Student: The target is a PEP-utilising enzyme mobile domain-containing protein from the Asgard group, possibly just one domain of it.

Target sequence: MFITIGIQMKKLGKGLSCASDKEVIGELVFIKTVQDVIALFDNAKGRICAVEDAGTTTLGPILQDLSGVICTTGGSGSHLAIVSREYDLPCIMALDMKPKKLKSLDGKNVKIVTKDDNLGILYLVDD

Starting minibinder, 63 residues: FRESENEAIRKTAEATGESEAKVRAEKDAFFARKAASGEPLPSPEVLLAQWRREKLKSWVRNQ

A model of the two together, with the target as the first chain:
Amino acid sequence: MFITIGIQMKKLGKGLSCASDKEVIGELVFIKTVQDVIALFDNAKGRICAVEDAGTTTLGPILQDLSGVICTTGGSGSHLAIVSREYDLPCIMALDMKPKKLKSLDGKNVKIVTKDDNLGILYLVDD
Amino acid sequence: FRESENEAIRKTAEATGESEAKVRAEKDAFFARKAASGEPLPSPEVLLAQWRREKLKSWVRNQ
């Protein structure tokens, strides 16, 4: 039995894609509060933000600057997904991941891959 | 949309310490200016995000 650790991208979960055929790599930042967003005003470029709330209230102010968005709730009709599509921003809604696991990814490099069948896959990227 | 708008006003007022009435009036003025500009409007969700971006960035600059 082989476990591929350390030298390959590890699939972390999957969900509903908000955009077609995109791949993006970035450092994951877990966002819970408006203060978390304000802290990123001058440092949002290249980040992939992870939230539990499918509304645009928290992430809205920085969405246009981000490289991608990940959400453990909602779906393709959620406000976050709608705005992400409008910005052509790669996003995963309803990611099949427990909130504690999502929070543990803060600061790690991840990859979003979106596919034609509205599937979004999240990978952990090794340095 | 209306629920997203009310939540955005509430959270913005909470973050800035302003009343919801003042924040709502400012949101309404922003939307009115965009509607009067003659340019095509983005979706209501995008417009709301644009308002909050400008509002919160301005507030941070004034601290």

How does this design sit on the target?

Tutor: Every structure and binding effect here is computed, not measured. In the binder's first helix, Ser4 reaches target His79, Glu7 and Lys11 rest on target Thr57, and Ala15 meets target Val34. Binder Ser43, in a loop, hydrogen-bonds to target Glu86. The third helix lies across the target's His79, Val83, Gly60, Pro61 and Phe41.

Student: What happens with the binder swap R53P?

Tutor: Arg53, in the third helix, lies against target Pro61 and Gln64, hydrogen-bonds to the Pro61 backbone and forms a salt bridge with target Asp65. The swap is expected to hurt. No reliable pose emerges, probably because proline removes those polar links and also disrupts helices.

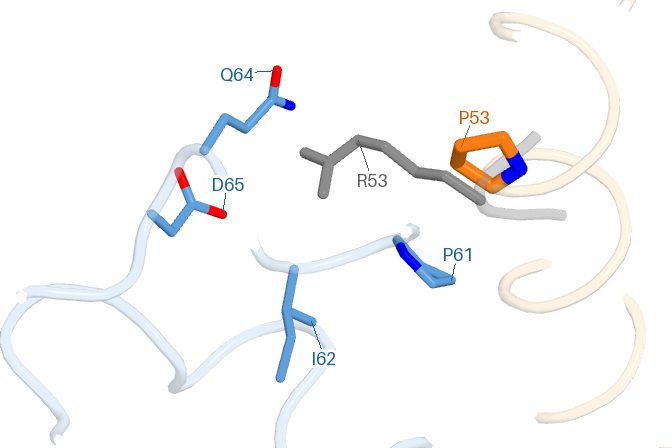
R53P beside target Pro61, Gln64 and Asp65, with the old side chain gray, the new one orange and target residues blue. Throughout, dashed lines are the polar contacts of just the one model drawn; the description keeps to bonds found in a majority of the models.

Student: And R53V?

Tutor: This replaces the same arginine next to target Pro61 and Asp65, and computed binding goes down. The mutant cannot be placed with confidence. Valine keeps the backbone NH that proline lacks, which suggests that arginine's reach and charge matter in themselves.

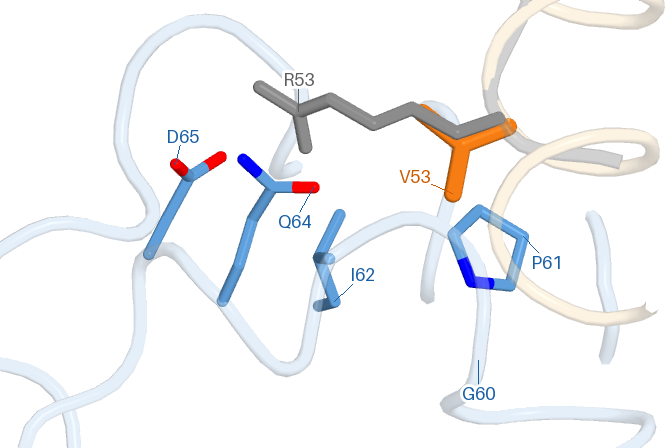
R53V laid onto the earlier design's pose, near target Pro61, Gln64 and Asp65.

Student: What about P42D?

Tutor: Loop residue Pro42 only grazes target Glu86. The mutant is a poorer predicted binder, with no dependable pose. Aspartate may repel that glutamate, or the loop may need proline's stiffness.

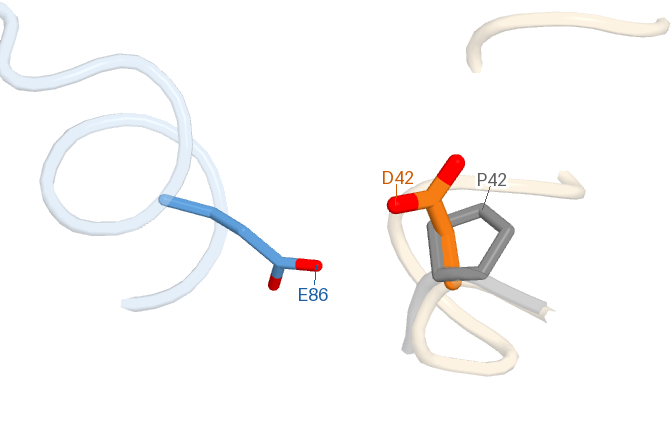
P42D laid onto the earlier design's pose, near target Glu86.

Student: How does S4Q fare?

Tutor: Ser4, early in the first helix, hydrogen-bonds to target His79. The predicted effect is negative. The binding arrangement becomes uncertain, but glutamine may be too long to make the same bond.

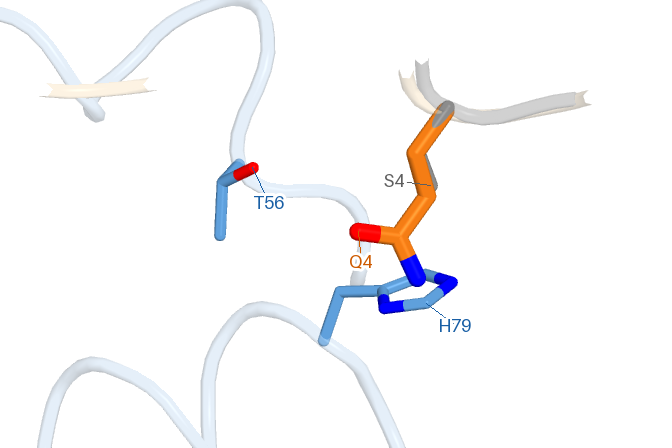
S4Q superimposed on the earlier design's pose, with target Thr56 and His79.

Student: What does E7Y do?

Tutor: Glu7 rests on target Thr57. Computed binding stays about the same, so the swap is not kept. Tyrosine lies against target Thr56 instead. Binder Ala8 and Arg52 gain contacts with target Thr57, while Lys11 leaves it and hydrogen bonds to target His79 and Glu86 are lost. The gains and losses plausibly cancel.

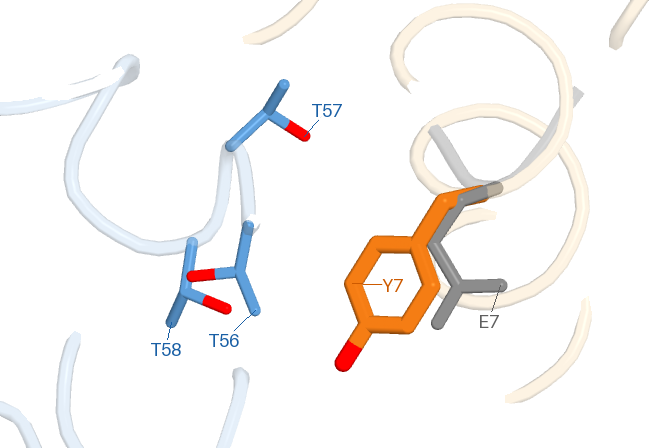
E7Y with target Thr56, Thr57 and Thr58.

Student: And L56F?

Tutor: Leu56, in the third helix, sits against target Phe41. The mutant is expected to be a weaker binder, and its pose is unreliable. Two aromatic rings can pair well, but this spot may lack room for a rigid ring.

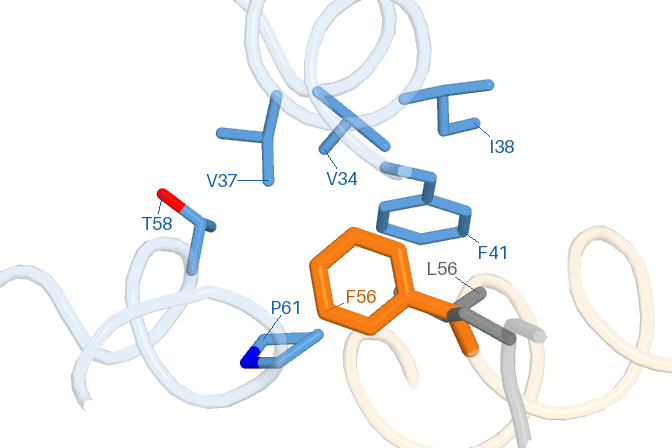
L56F with target Ile38, Phe41 and Pro61.

Student: What about reversing a charge with E45K?

Tutor: Glu45, near the start of the third helix, hydrogen-bonds to target His79 and touches both it and target Val83. The reversal is expected to hurt. There is no trustworthy pose to inspect, though lysine cannot accept a hydrogen bond from histidine as glutamate can, which may be the cost.

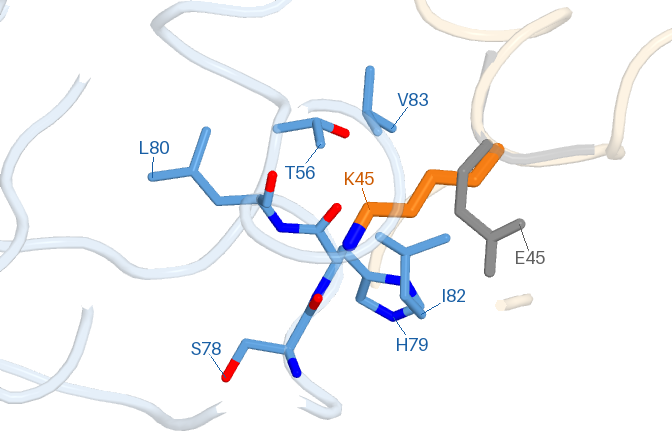
E45K laid onto the earlier design's pose, near target His79, Ile82 and Val83.

Student: What happens with K11L?

Tutor: Lys11, in the first helix, leans on target Thr57. Computed binding goes up sharply, and this becomes the best design so far. Leucine now meets target Val34, while binder Glu7 gains hydrogen bonds to the side chain and backbone of target Thr57. The third helix gives up some contacts, including Glu45's hydrogen bond to target His79. A nonpolar side chain probably suits the valine and helps the first helix settle.

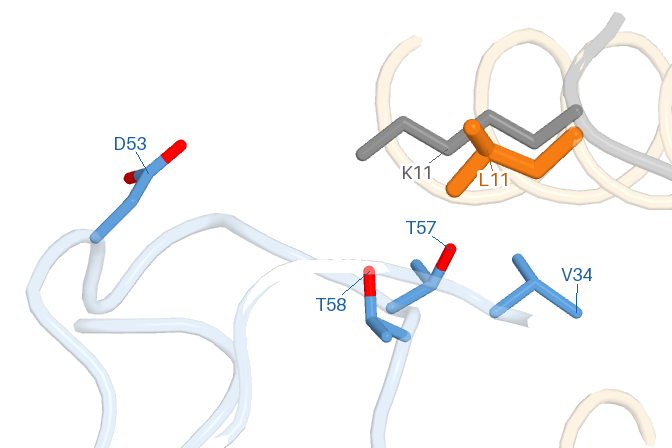
K11L with target Val34, Thr57 and Thr58.

Student: With Leu11 in place, what does S43R do?

Tutor: Ser43 hydrogen-bonds to target Glu86 from the loop leading into the third helix. The mutant is a far poorer predicted binder. Arginine lies on target Ile82 instead of pairing with the glutamate, and binder Glu7 loses its hydrogen bonds to target Thr57. A bulky, positive residue here may shift the binder enough to disturb distant contacts.

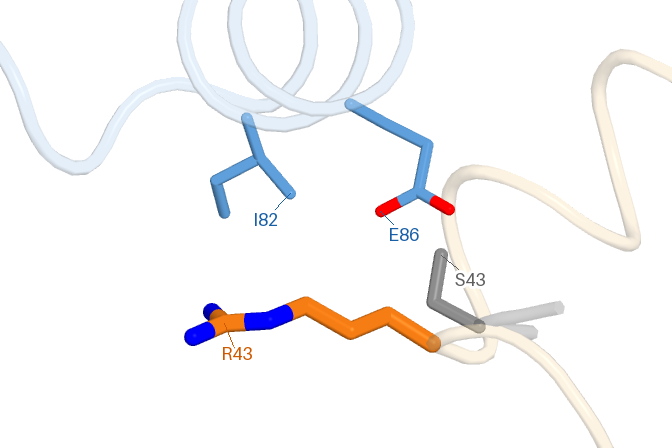
S43R with target Ile82 and Glu86.

Student: And L48Q?

Tutor: Leu48, in the third helix, just brushes target Thr57. The predicted effect is roughly neutral, and leucine stays. Glutamine only skims target Thr57 and His79, so the position seems peripheral.

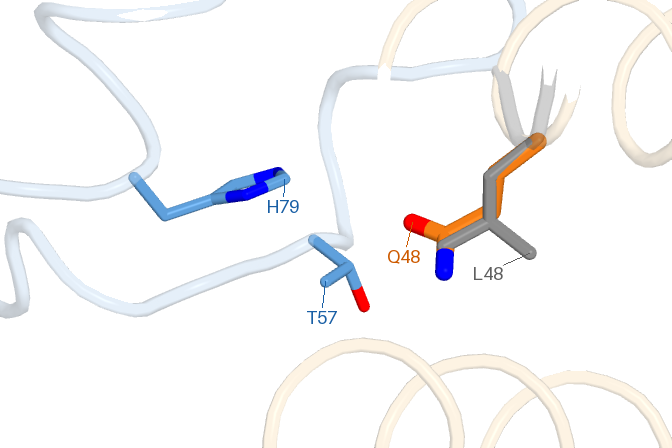
L48Q with target Thr57 and His79.

Student: How about E7D?

Tutor: In the best design so far, Glu7 hydrogen-bonds to target Thr56 and Thr57, but sits near target Asp53, another negative charge. The swap is expected to help and is carried forward. Aspartate keeps the bonds to Thr57 without that close approach to Asp53. The backbone of binder Ala8 also gains a hydrogen bond to Thr57, and binder Leu11 reaches target Thr58. The shorter side chain probably eases repulsion and lets the helix fit more closely.

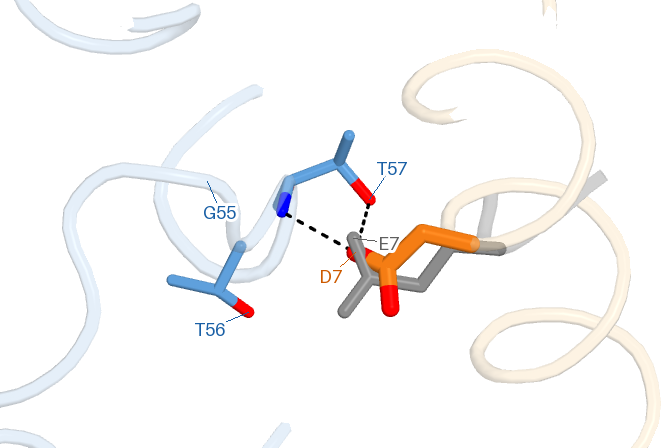
E7D with target Gly55, Thr56 and Thr57.

Student: What does R52M do?

Tutor: Arg52, in the third helix, hydrogen-bonds to the backbone of target Thr57 and rests on target Pro61. The mutant is expected to be a stronger binder, so Met52 joins Asp7 and Leu11 in the best design so far. Methionine gives up the hydrogen bond but nestles against both residues. Its flexible, nonpolar chain likely suits the proline ring and threonine methyl group, without the cost of partly burying a charge.

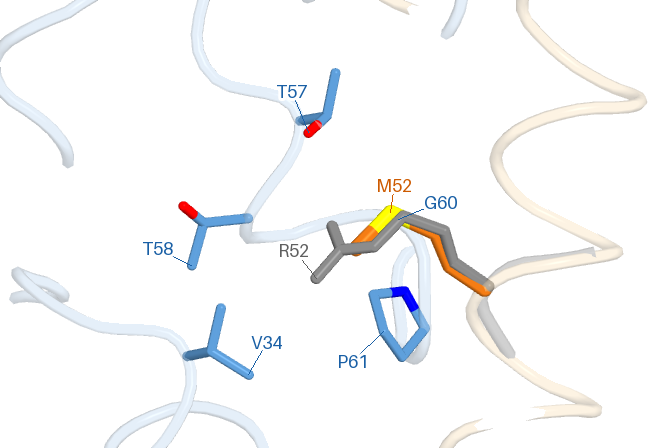
R52M with target Thr57, Thr58 and Pro61.

Student: What about L11F?

Tutor: Leu11 contacts target Val34 and Thr58. Computed binding goes down, so leucine is retained. Phenylalanine keeps both partners and adds target Val37 and Pro61, while binder Glu14 replaces Ala15 against target Val34. The added contacts don't explain the drop, though the ring may nudge the helix out of its preferred seat.

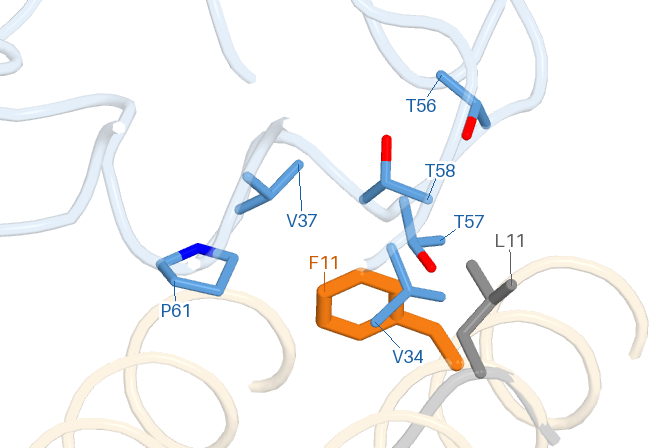
L11F with target Val34, Val37, Thr58 and Pro61.

Student: And S4D?

Tutor: Ser4 still hydrogen-bonds to target His79. Computed binding is essentially unchanged, and serine stays. Aspartate keeps the bond and also presses against the histidine, while binder Glu45 ends up near the like-charged target Glu86, perhaps offsetting any gain. Taken with S4Q, this suggests that a short polar side chain fits here.

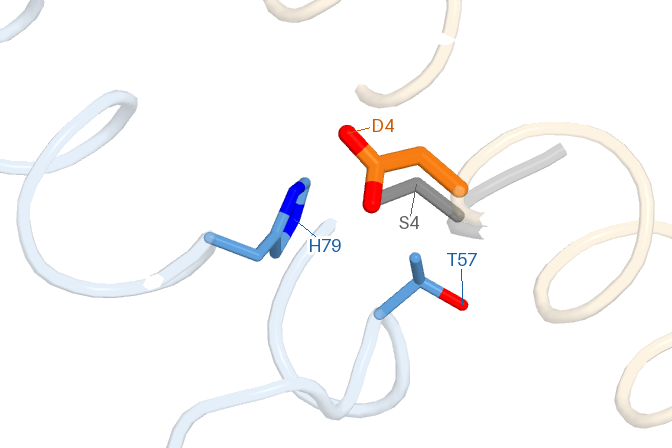
S4D with target Thr57 and His79.

Student: How does S43E fare?

Tutor: Ser43 hydrogen-bonds to target Glu86 through both its side chain and its backbone. The swap is expected neither to help nor to hurt much, and is not adopted. Glutamate loses those bonds and hardly reaches target Ile82. Binder Ser4 loses its bond to target His79, but binder Lys57 gains a salt bridge with target Asp65, which may compensate. So the trouble with S43R probably lies more in arginine itself than in losing serine.

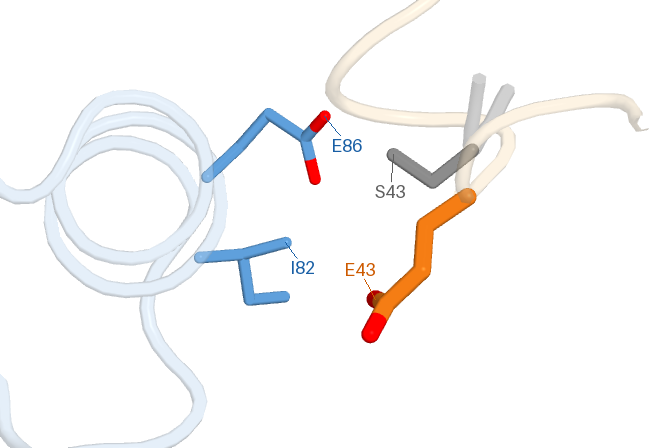
S43E with target Ile82 and Glu86.

Student: What happens with R53L?

Tutor: Arg53 now hydrogen-bonds to target Gln64 as well as the Pro61 backbone, and keeps its salt bridge with target Asp65. The predicted effect is negative. Leucine retains only the contact with Pro61. Since leucine sits comfortably in helices, the missing polar links are the likeliest cause shared with the proline and valine mutants.

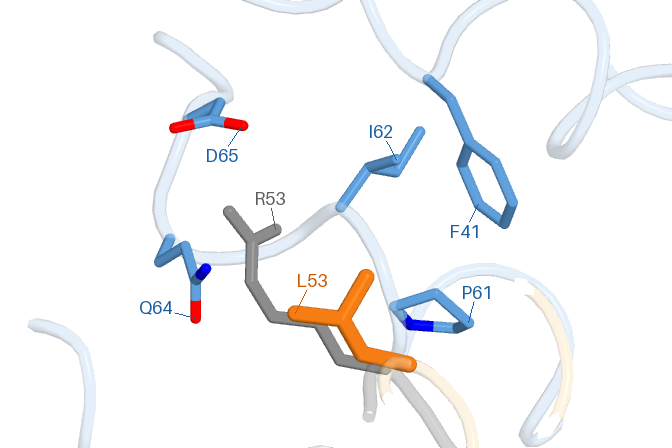
R53L with target Pro61, Gln64 and Asp65.

Student: Which design comes out best overall?

Tutor: The one carrying E7D/K11L/R52M. It is a far better predicted binder than the start, and its interface is modelled with confidence.

Final sequence: FRESENDAIRLTAEATGESEAKVRAEKDAFFARKAASGEPLPSPEVLLAQWMREKLKSWVRNQ

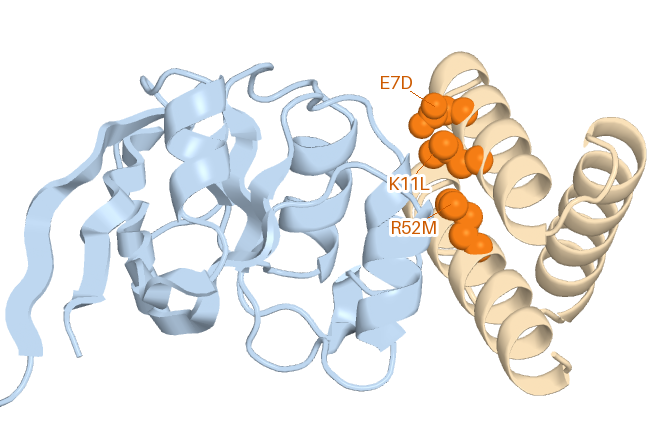
The whole final complex, with the target pale blue, the binder pale orange and the side chains changed by E7D/K11L/R52M as orange spheres.

Student: So what does this target want from a binder?

Tutor: The predictions favor medium-sized nonpolar side chains at two binder positions: Leu11 against target Val34 and Thr58, and Met52 against target Thr57 and Pro61. They also favor a short acid, Asp7, bonded to target Thr57, and a long, positive Arg53 reaching target Pro61, Gln64 and Asp65. Facing target His79, they prefer serine or aspartate at binder position 4 and glutamate at 45. Binder Leu56, on target Phe41, and Pro42 in the loop look worth keeping, while position 48 tolerates glutamine and 43 tolerates glutamate.

They disfavor phenylalanine at binder positions 11 and 56, arginine at 43, lysine at 45, glutamine at 4, aspartate at 42, and nonpolar replacements for Arg53.